Scientist: The target is a BON domain-containing protein from Hyphomicrobiales.

Target sequence: MAWWIPGSRDVINGIAVTPPEQDAPILVEEAVRLALEKDPLVDAAQVRVGVRRRVVRLTGWTKTEAIRAAAEADAWFVFSVDDVINEIEVGS

Starting minibinder: SLERARAIKKLLFKAAQVLYKLSERTGVGFDIYGFKLMIKYASSDSAYRELVSMLEEAINILRNIAAESKSSRIKELYAELISYTNKVKKLLN

This is the structural model for those sequences.
């Protein structure tokens, strides 16, 4: 069974996709921070977001690998993001 | 291993982004949000193989469109989708 949608389908929601002019790094950064803030698994205050062009760099600290992975996934939900470099460190 | 799982997920997300760009340019719809959500929660080789199978289905659906397209960008994106998919398959072997 295909995951493609031959009829009506939901466009991806919940991602703050910006227009081309709003693909500027600051707007991508704000979209990623919003996505992190909405994720109850992630303490957004412990994650720093850097953006250059369409590449997001995540740094900081999370308690578990699951939280680190969730933070990365949140950045990937922003459609104007072409790559995520995840440098978040995991505690024990 | 943790490094292997991290590499697989990154490649799957990159493939998902390429597929999103193909979907925009070709008009063939895919549930990209749902796919990314599956990547987010995947935690086993079985889950990763299911995601690869979905990418292979997308590749099959898009094959003729990419082959017949006059857009070099569509052809580039299609090749990238295959490349990321194959890299994930290699890590799963």
């Amino acid at each position: 069974m295909a995951w493609w949608i031959p009829g009506s389908r939901d466009v991806i929601n919940g991602i703050a996709v910006t227009p081309p002019e709003q693909d500027a790094p600051i707007l991508v950064e704000e979209a990623v921070r919003l996505a992190l803030e909405k994720d109850p698994l992630v303490d957004a205050a412990q994650v720093r977001v850097g953006v250059r062009r369409r590449v997001v760099r995540l740094t900081g600290w999370t308690k578990t690998e699951a939280i680190r992975a969730a933070a990365e996934a949140d950045a990937w939900f922003v459609f104007s993001v072409d790559d995520v470099i995840n440098e978040i460190e995991v505690g024990s | 291993s943790l490094e292997r799982a991290r590499a697989i997920k990154k490649l799957l997300f990159k493939a998902a982004q390429v597929l999103y760009k193909l979907s925009e340019r070709t008009g063939v719809g895919f549930d990209i949000y749902g796919f990314k959500l599956m990547i987010k929660y995947a935690s086993s080789d079985s889950a990763y193989r299911e995601l690869v199978s979905m990418l292979e289905e997308a590749i099959n659906i898009l094959r003729n469109i990419a082959a017949e397209s006059k857009s070099s960008r569509i052809k580039e994106l299609y090749a990238e989708l295959i490349s990321y998919t194959n890299k994930v398959k290699k890590l799963l072997n």

Colleague: Every structure and effect here comes from a model that predicts and scores the interface, not from measurement.

Scientist: The first mutant takes binder Tyr20 to Lys and Phe30 to Tyr. Tyr20 rests on target Phe79, and Phe30 on target Trp3 and Trp4. What happens?

Colleague: It is a much poorer predicted binder than the starting design, which stays our reference. The model cannot place it confidently. Both swaps put more polar groups against aromatic rings, a plausible cost, though their effects cannot be separated.

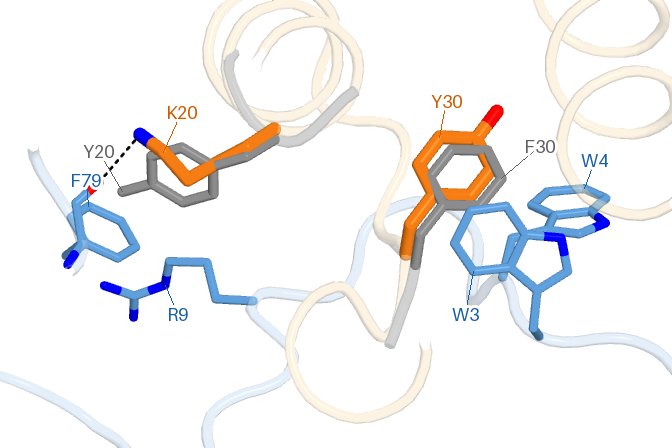
Binder Tyr20 to Lys and Phe30 to Tyr near target Trp3, Trp4 and Phe79, with old side chains gray, new ones orange and target residues blue. Only one of the repeated predictions is pictured each time, with dashes for its possible hydrogen bonds; some don't hold up in repeat predictions, and the text doesn't count them.

Scientist: What about binder Tyr33, Lys40 and Ala58 all to Trp? Tyr33 touches target Phe77, and Ala58 target Trp3. Lys40 forms salt bridges with target Asp39 and Asp74 and lies against Ala70 and Ala73.

Colleague: That is expected to reduce affinity sharply, and no reliable complex emerges. The large rings may not fit, particularly where a small alanine meets the target.

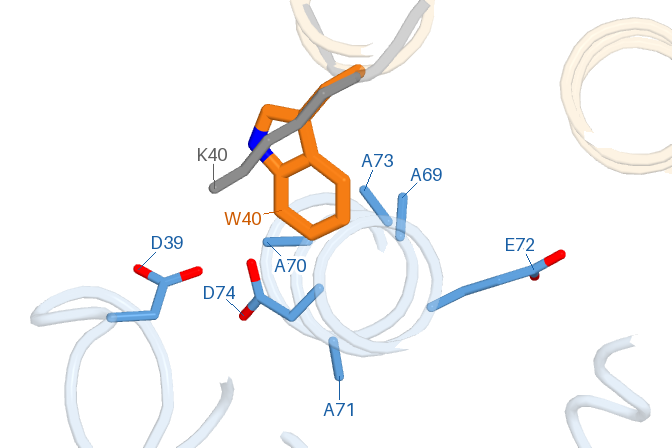
Binder Lys40 to Trp, laid onto the reference pose, near target Asp39, Ala70, Ala73 and Asp74.

Scientist: Next are binder Leu2 to Ile and Tyr20 to Leu. The originals contact target Glu65 and Phe79, respectively.

Colleague: By the score, this mutant is far inferior. Both new residues keep those partners, so the contacts explain little. Perhaps target Phe79 prefers an aromatic neighbor, but that swap is not isolated.

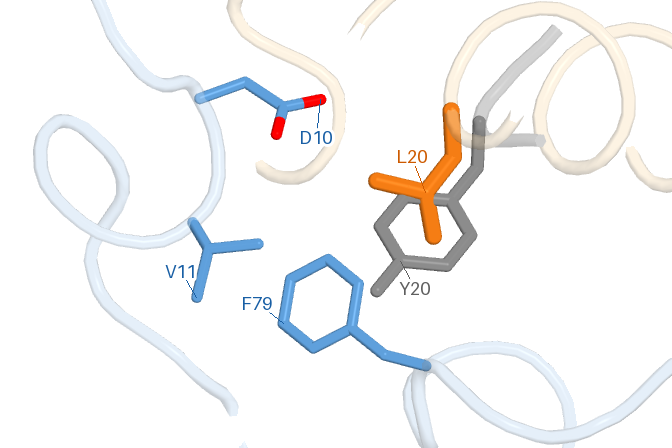
Binder Tyr20 to Leu near target Asp10, Val11 and Phe79.

Scientist: And binder Arg6 to Asn with Lys21 to His? Arg6 pairs with target Glu65 and Lys21 with target Asp82, though each also sits near a positive target residue, Arg68 and Arg54 respectively.

Colleague: Predicted binding is about the same, so the reference stands. Asn6 only grazes Glu65, while His21 and binder Gln17 hydrogen-bond to Asp82. Less repulsion and new hydrogen bonds may offset the lost salt bridges.

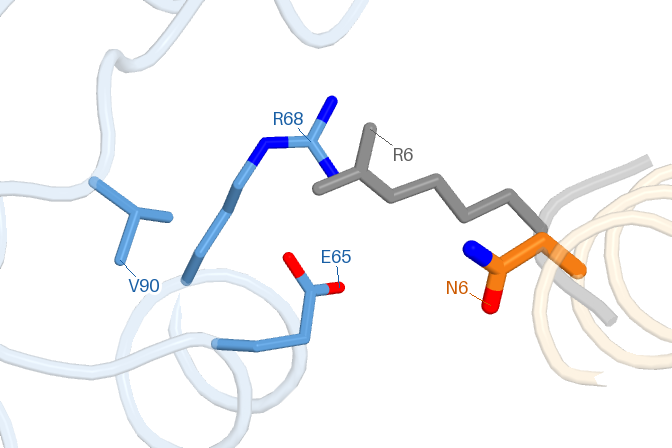
Binder Arg6 to Asn near target Glu65, Arg68 and Val90.

Scientist: Binder Val18, in the first helix, has no lasting contact with the target. How does Val18 to Leu fare?

Colleague: It is less likely to bind, by the model. Leu18 makes no steady contact either, while the binder loses packing against target Arg68 and Ala70. The cause is unclear, although a larger side chain could disturb the binder's own helices.

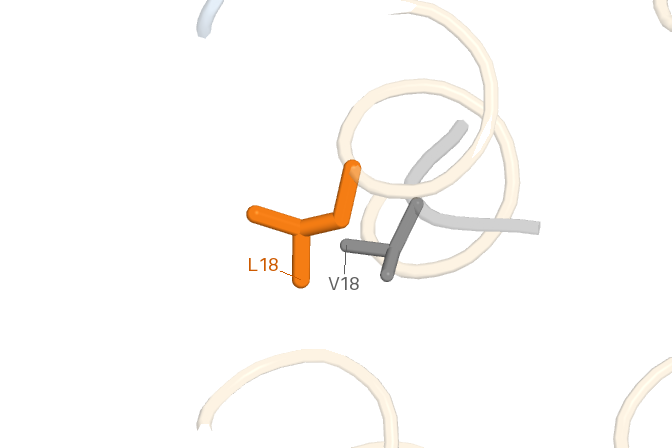
Binder Val18 to Leu, with no target residue near enough to draw.

Scientist: Now take binder Leu19 to Phe, Asp31 to Leu and Glu57 to Phe. Leu19 touches target Trp3, Asp31 bonds to it backbone to backbone, and Glu57 hydrogen-bonds to the backbone of target Ala2.

Colleague: The result is a far poorer predicted binder, with no trustworthy placement. Added hydrophobic bulk might crowd the target's N-terminal segment, but no single swap can be blamed.

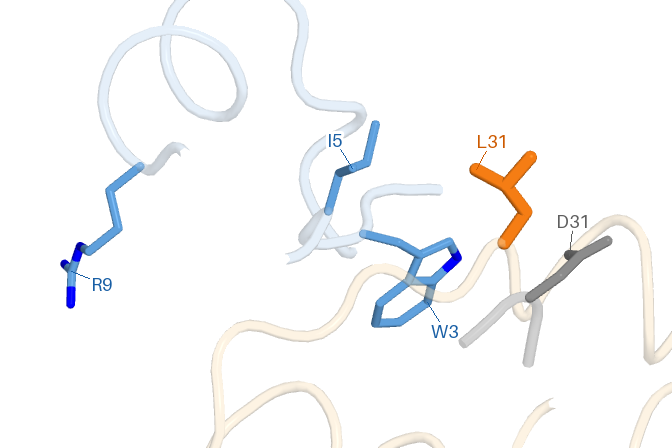
Binder Asp31 to Leu near target Trp3, Ile5 and Arg9.

Scientist: Binder Phe13 sits against Ala73 and Trp76 on a target helix. What does Phe13 to Gln do?

Colleague: It is expected to reduce affinity. Gln13 still reaches Trp76 but loses Ala73. A polar amide probably covers this hydrophobic surface less well than a phenyl ring.

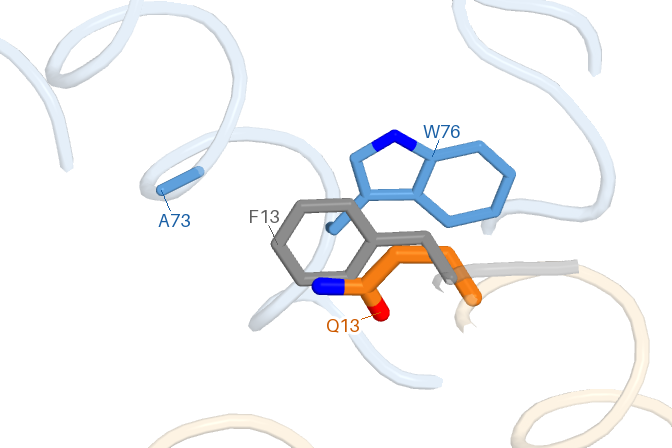
Binder Phe13 to Gln beside target Ala73 and Trp76.

Scientist: Suppose the binder has Leu2 to Val, Phe30 to Leu and Phe35 to Gln. Leu2 meets target Glu65, both phenylalanines meet target Trp3, and Phe30 also reaches Trp4.

Colleague: That mutant is inferior by the score. The binder shifts, Val2 and Gln35 have no stable partners, and Leu30 only brushes target Ile12 and Ala16. Binder Leu19 and Asp31 also lose their contacts with Trp3, suggesting that the cradle around it loosens.

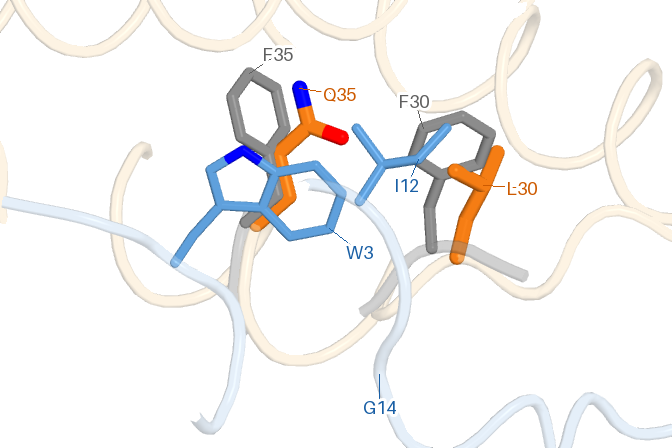
Binder Phe30 to Leu and Phe35 to Gln, with the old binder laid onto the new pose, near target Trp3, Ile12 and Gly14.

Scientist: How about binder Gln17 to Ala and Phe30 to His? Gln17 hydrogen-bonds to the target backbone at Phe79 and Val81, and Phe30 lies against target Trp3 and Trp4.

Colleague: The model makes binding much less likely and settles on no clear arrangement. Alanine cannot form side-chain hydrogen bonds, and histidine is more polar than phenylalanine, so either could contribute.

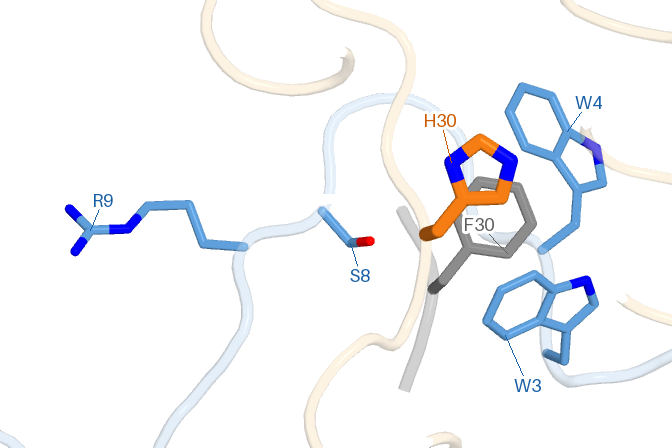
Binder Phe30 to His near target Trp3, Trp4, Ser8 and Arg9.

Scientist: Consider binder Gly29 to Lys and Lys36 to Met. Gly29, in a loop, shares a backbone hydrogen bond with target Ile5. Lys36, in the second helix, touches target Trp76 and Phe77 and bonds to the Trp76 backbone.

Colleague: This is a better predicted binder, and both swaps enter the reference. Lys29 keeps the backbone bond and adds packing against Ile5, while Met36 lies on target Phe77 and Phe79. Binder Gln17 now bonds to the target backbone at Trp76, Val78 and Ser80. Uncharged methionine plausibly suits the aromatic patch, but the credit belongs to the pair.

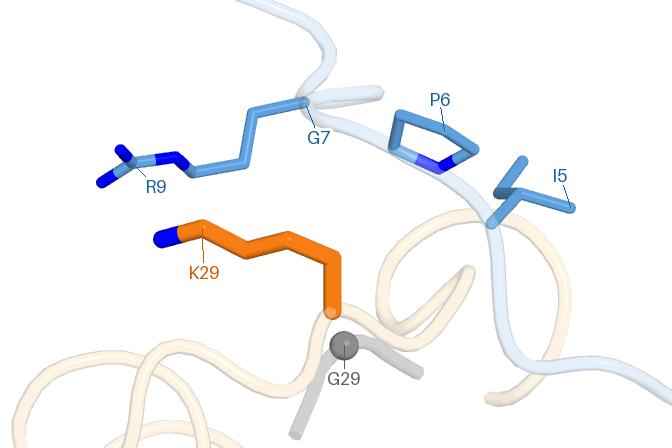
Binder Gly29 to Lys near target Ile5, Pro6, Gly7 and Arg9.

Scientist: In this reference, Glu57 in the binder's third helix touches target Ala2, Trp3 and Trp4. What about Glu57 to Asp?

Colleague: Expected affinity is essentially unchanged, and the reference keeps Glu. The shorter Asp57 hardly reaches Trp3, so that packing seems to contribute little.

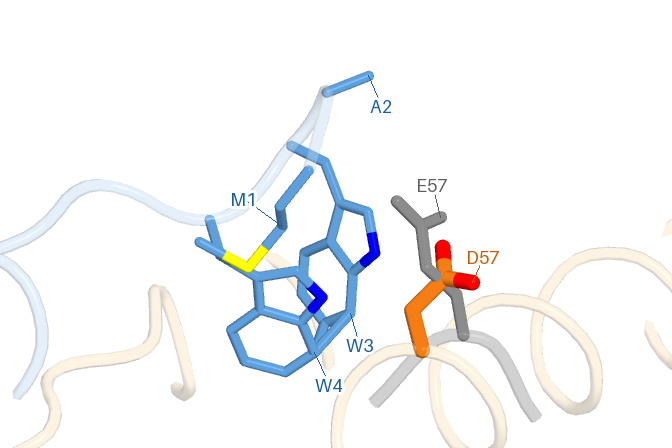
Binder Glu57 to Asp near target Ala2, Trp3 and Trp4.

Scientist: Then come binder Arg6 to Glu, Gln17 to Met and Met54 to Val. Arg6 pairs with target Glu65, Gln17 makes those backbone bonds, and Met54 touches target Trp3 and bonds to it through its own backbone.

Colleague: Together they are expected to reduce affinity greatly. Glu6 pairs with target Arg68 but faces the negative Glu65. Met17 and Val54 still pack but lose their hydrogen bonds, and binder Lys29 loses its bond to target Ile5. Packing alone apparently cannot replace these polar links.

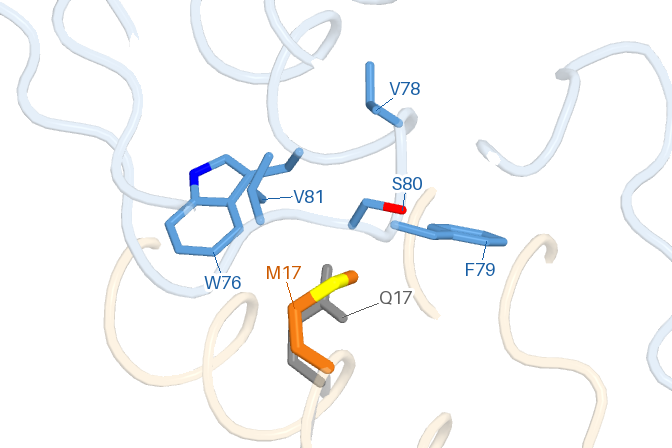
Binder Gln17 to Met near target Trp76, Val78, Phe79, Ser80 and Val81.

Scientist: Binder Lys14 leans on target Trp76. What follows from Lys14 to Asn alone?

Colleague: A much poorer predicted binder results. Asn14 only skims target Trp76 and Asp82. Lysine's long hydrocarbon stem probably supplies a surface for the ring that asparagine is too short to offer.

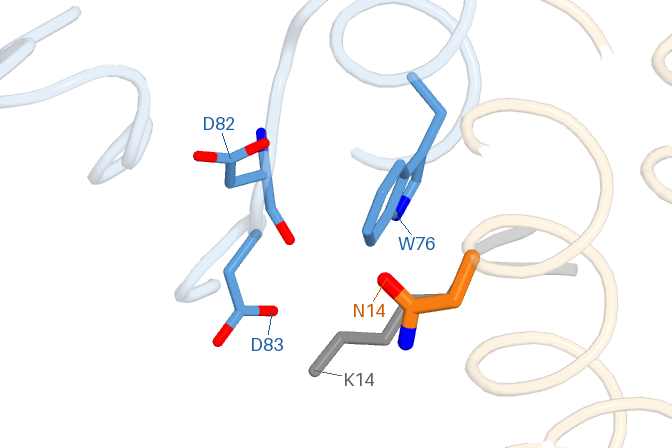
Binder Lys14 to Asn near target Trp76, Asp82 and Asp83.

Scientist: And binder Gln17 to Lys? Besides bonding to the target backbone, Gln17 rests against target Trp76, Phe79 and Val81.

Colleague: That swap is expected to enhance affinity and joins the reference. Lys17 hydrogen-bonds to the backbone of target Trp76, Val78 and Val81, and still packs against Trp76 and Val81. Its positive amino group likely suits the carbonyl oxygens exposed where the target helix ends.

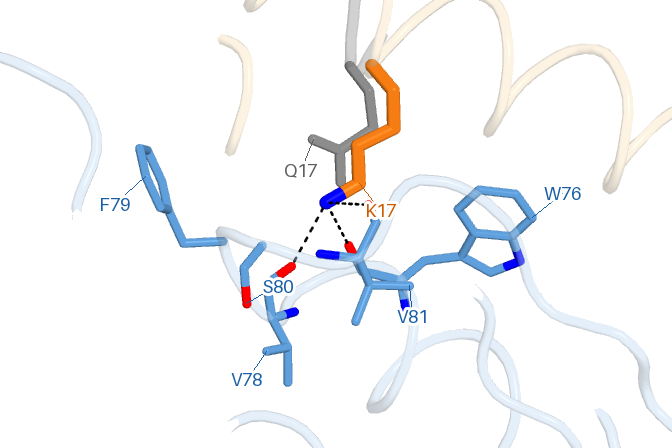
Binder Gln17 to Lys near target Trp76, Val78 and Val81.

Scientist: What of binder Phe30 to Ile with Tyr33 to Trp? Phe30 contacts target Trp3 and Trp4, and Tyr33 contacts target Phe77.

Colleague: It is about as likely to bind, by the model, so neither swap is kept. The pose moves, leaving Ile30 on Trp4 and Trp33 on target Asn13 and Phe77. Gains may balance losses. Trp33 is tolerated here, which hints that the other swaps hurt the triple-tryptophan mutant.

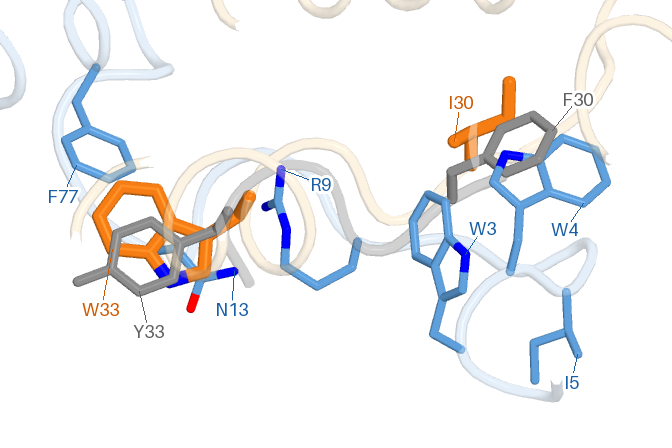
Binder Phe30 to Ile and Tyr33 to Trp near target Trp3, Trp4, Asn13 and Phe77.

Scientist: Another mutant has binder Glu3 to Lys, Lys9 to Val and Lys10 to Arg. Only Lys10 steadily engages the target, pairing with Asp83 and bonding to the Val84 backbone.

Colleague: It is superior by the score, and all three swaps pass into the reference. Arg10 keeps the salt bridge without the Val84 bond, and binder Lys14 gains packing against Asp83. Binder Lys40 loses its salt bridges, however, so the contacts do not clearly explain the gain. The swaps away from the interface may matter too.

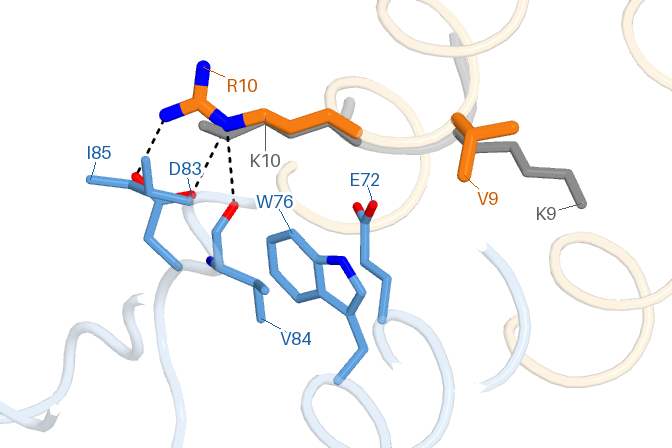
Binder Lys10 to Arg and Lys9 to Val, shown with target Glu72, Asp83 and Val84.

Scientist: How does binder Phe13 to Gln behave in this reference, where the ring still covers target Ala73 and Trp76?

Colleague: Here it is far less likely to bind, by the model, and its placement becomes uncertain. Losses in both backgrounds suggest that this ring is an anchor.

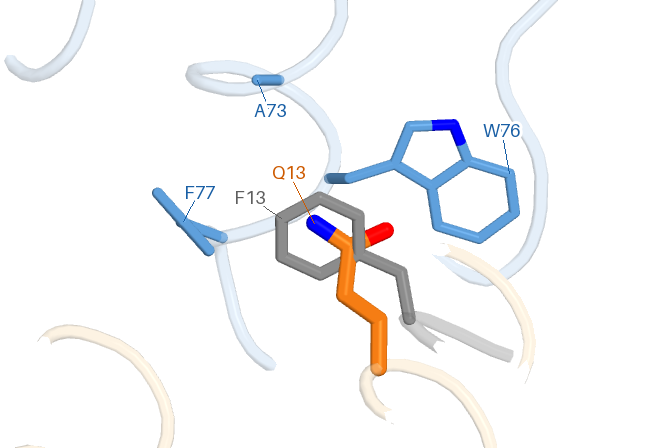
Binder Phe13 to Gln near target Ala73, Trp76 and Phe77.

Scientist: Take binder Lys17 to Val and Leu55 to Phe. Lys17 bonds to the target backbone at Trp76, Val78 and Val81, while Leu55 just grazes target Trp3.

Colleague: This is a poorer predicted binder. Val17 retains only packing against Trp76, and Phe55 finds no steady partner. The binder shifts, and its Leu19 and Phe30 come off Trp3. Losing the hydrogen bonds is a likely cause, though Phe55 may contribute.

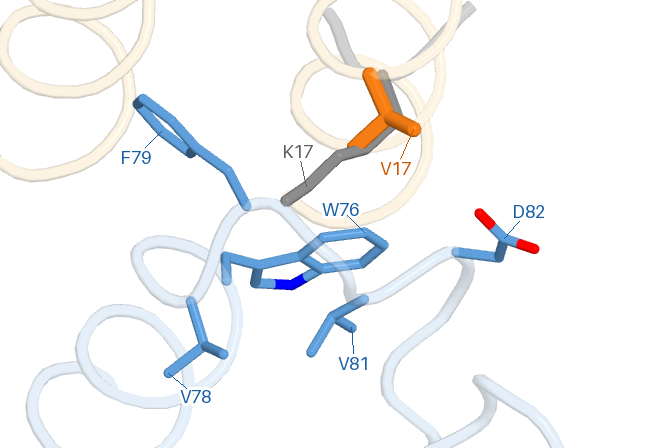
Binder Lys17 to Val near target Trp76, Val78 and Val81.

Scientist: What about binder Arg6 to Met, Arg10 to Lys and Lys21 to Arg? The originals form salt bridges with target Glu65, Asp83 and Asp82, respectively.

Colleague: The mutant is far inferior by the score, so the reference holds. Met6 and Lys10 make only glancing contacts. Arg21 pairs with target Glu21 and Asp82 but presses against the positive target Arg54. Weaker charge pairing along the binder's first helix may be responsible.

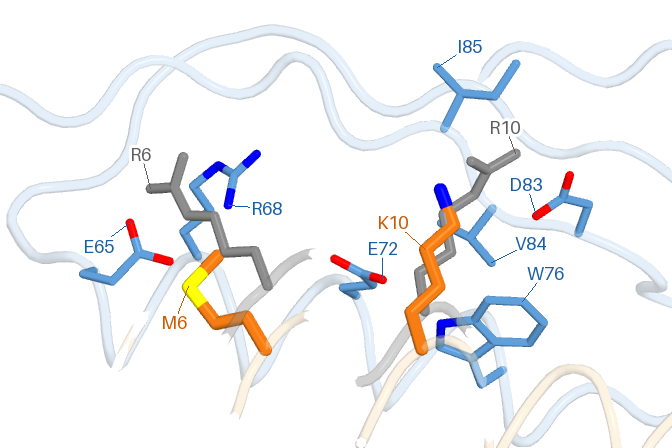
Binder Arg10 to Lys and Arg6 to Met near target Glu65, Arg68 and Asp83.

Scientist: Which design comes out best overall?

Colleague: It is the reference carrying Glu3 to Lys, Lys9 to Val, Lys10 to Arg, Gln17 to Lys, Gly29 to Lys and Lys36 to Met. It is a far better predicted binder than the start, with a confidently modelled interface.

Its sequence: SLKRARAIVRLLFKAAKVLYKLSERTGVKFDIYGFMLMIKYASSDSAYRELVSMLEEAINILRNIAAESKSSRIKELYAELISYTNKVKKLLN

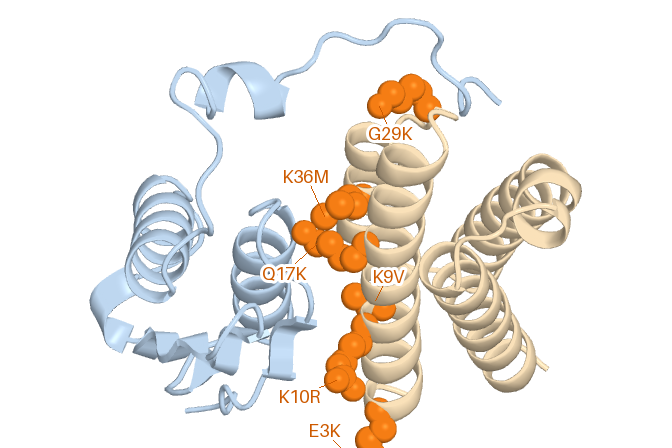
The final complex, with the target pale blue, the binder pale orange and side chains that differ from the start as orange spheres.

Scientist: So what does this target want from a binder?

Colleague: The clearest evidence, from single swaps, centers on target Trp76. There the predictions favor a hydrophobic ring at binder position 13, a long side chain such as lysine at 14, and lysine at 17 to donate hydrogen bonds to the target backbone.

Less certainly, they favor binder Tyr20 on target Phe79, with Met36 and an aromatic residue at 33 on target Phe77. They keep binder Leu19, Phe30, Phe35, Met54 and the small Ala58 around target Trp3, and backbone bonds from binder Lys29 and Asp31 to target Ile5 and Trp3. Binder Arg10 and Lys21 complement target Asp83 and Asp82, though not every salt bridge appears necessary.

The predictions disfavor glutamine at binder position 13, asparagine at 14 and leucine at 18. In combined swaps, they also disfavor nonpolar residues at 17, losing the ring at 20, and heaping bulk around target Trp3.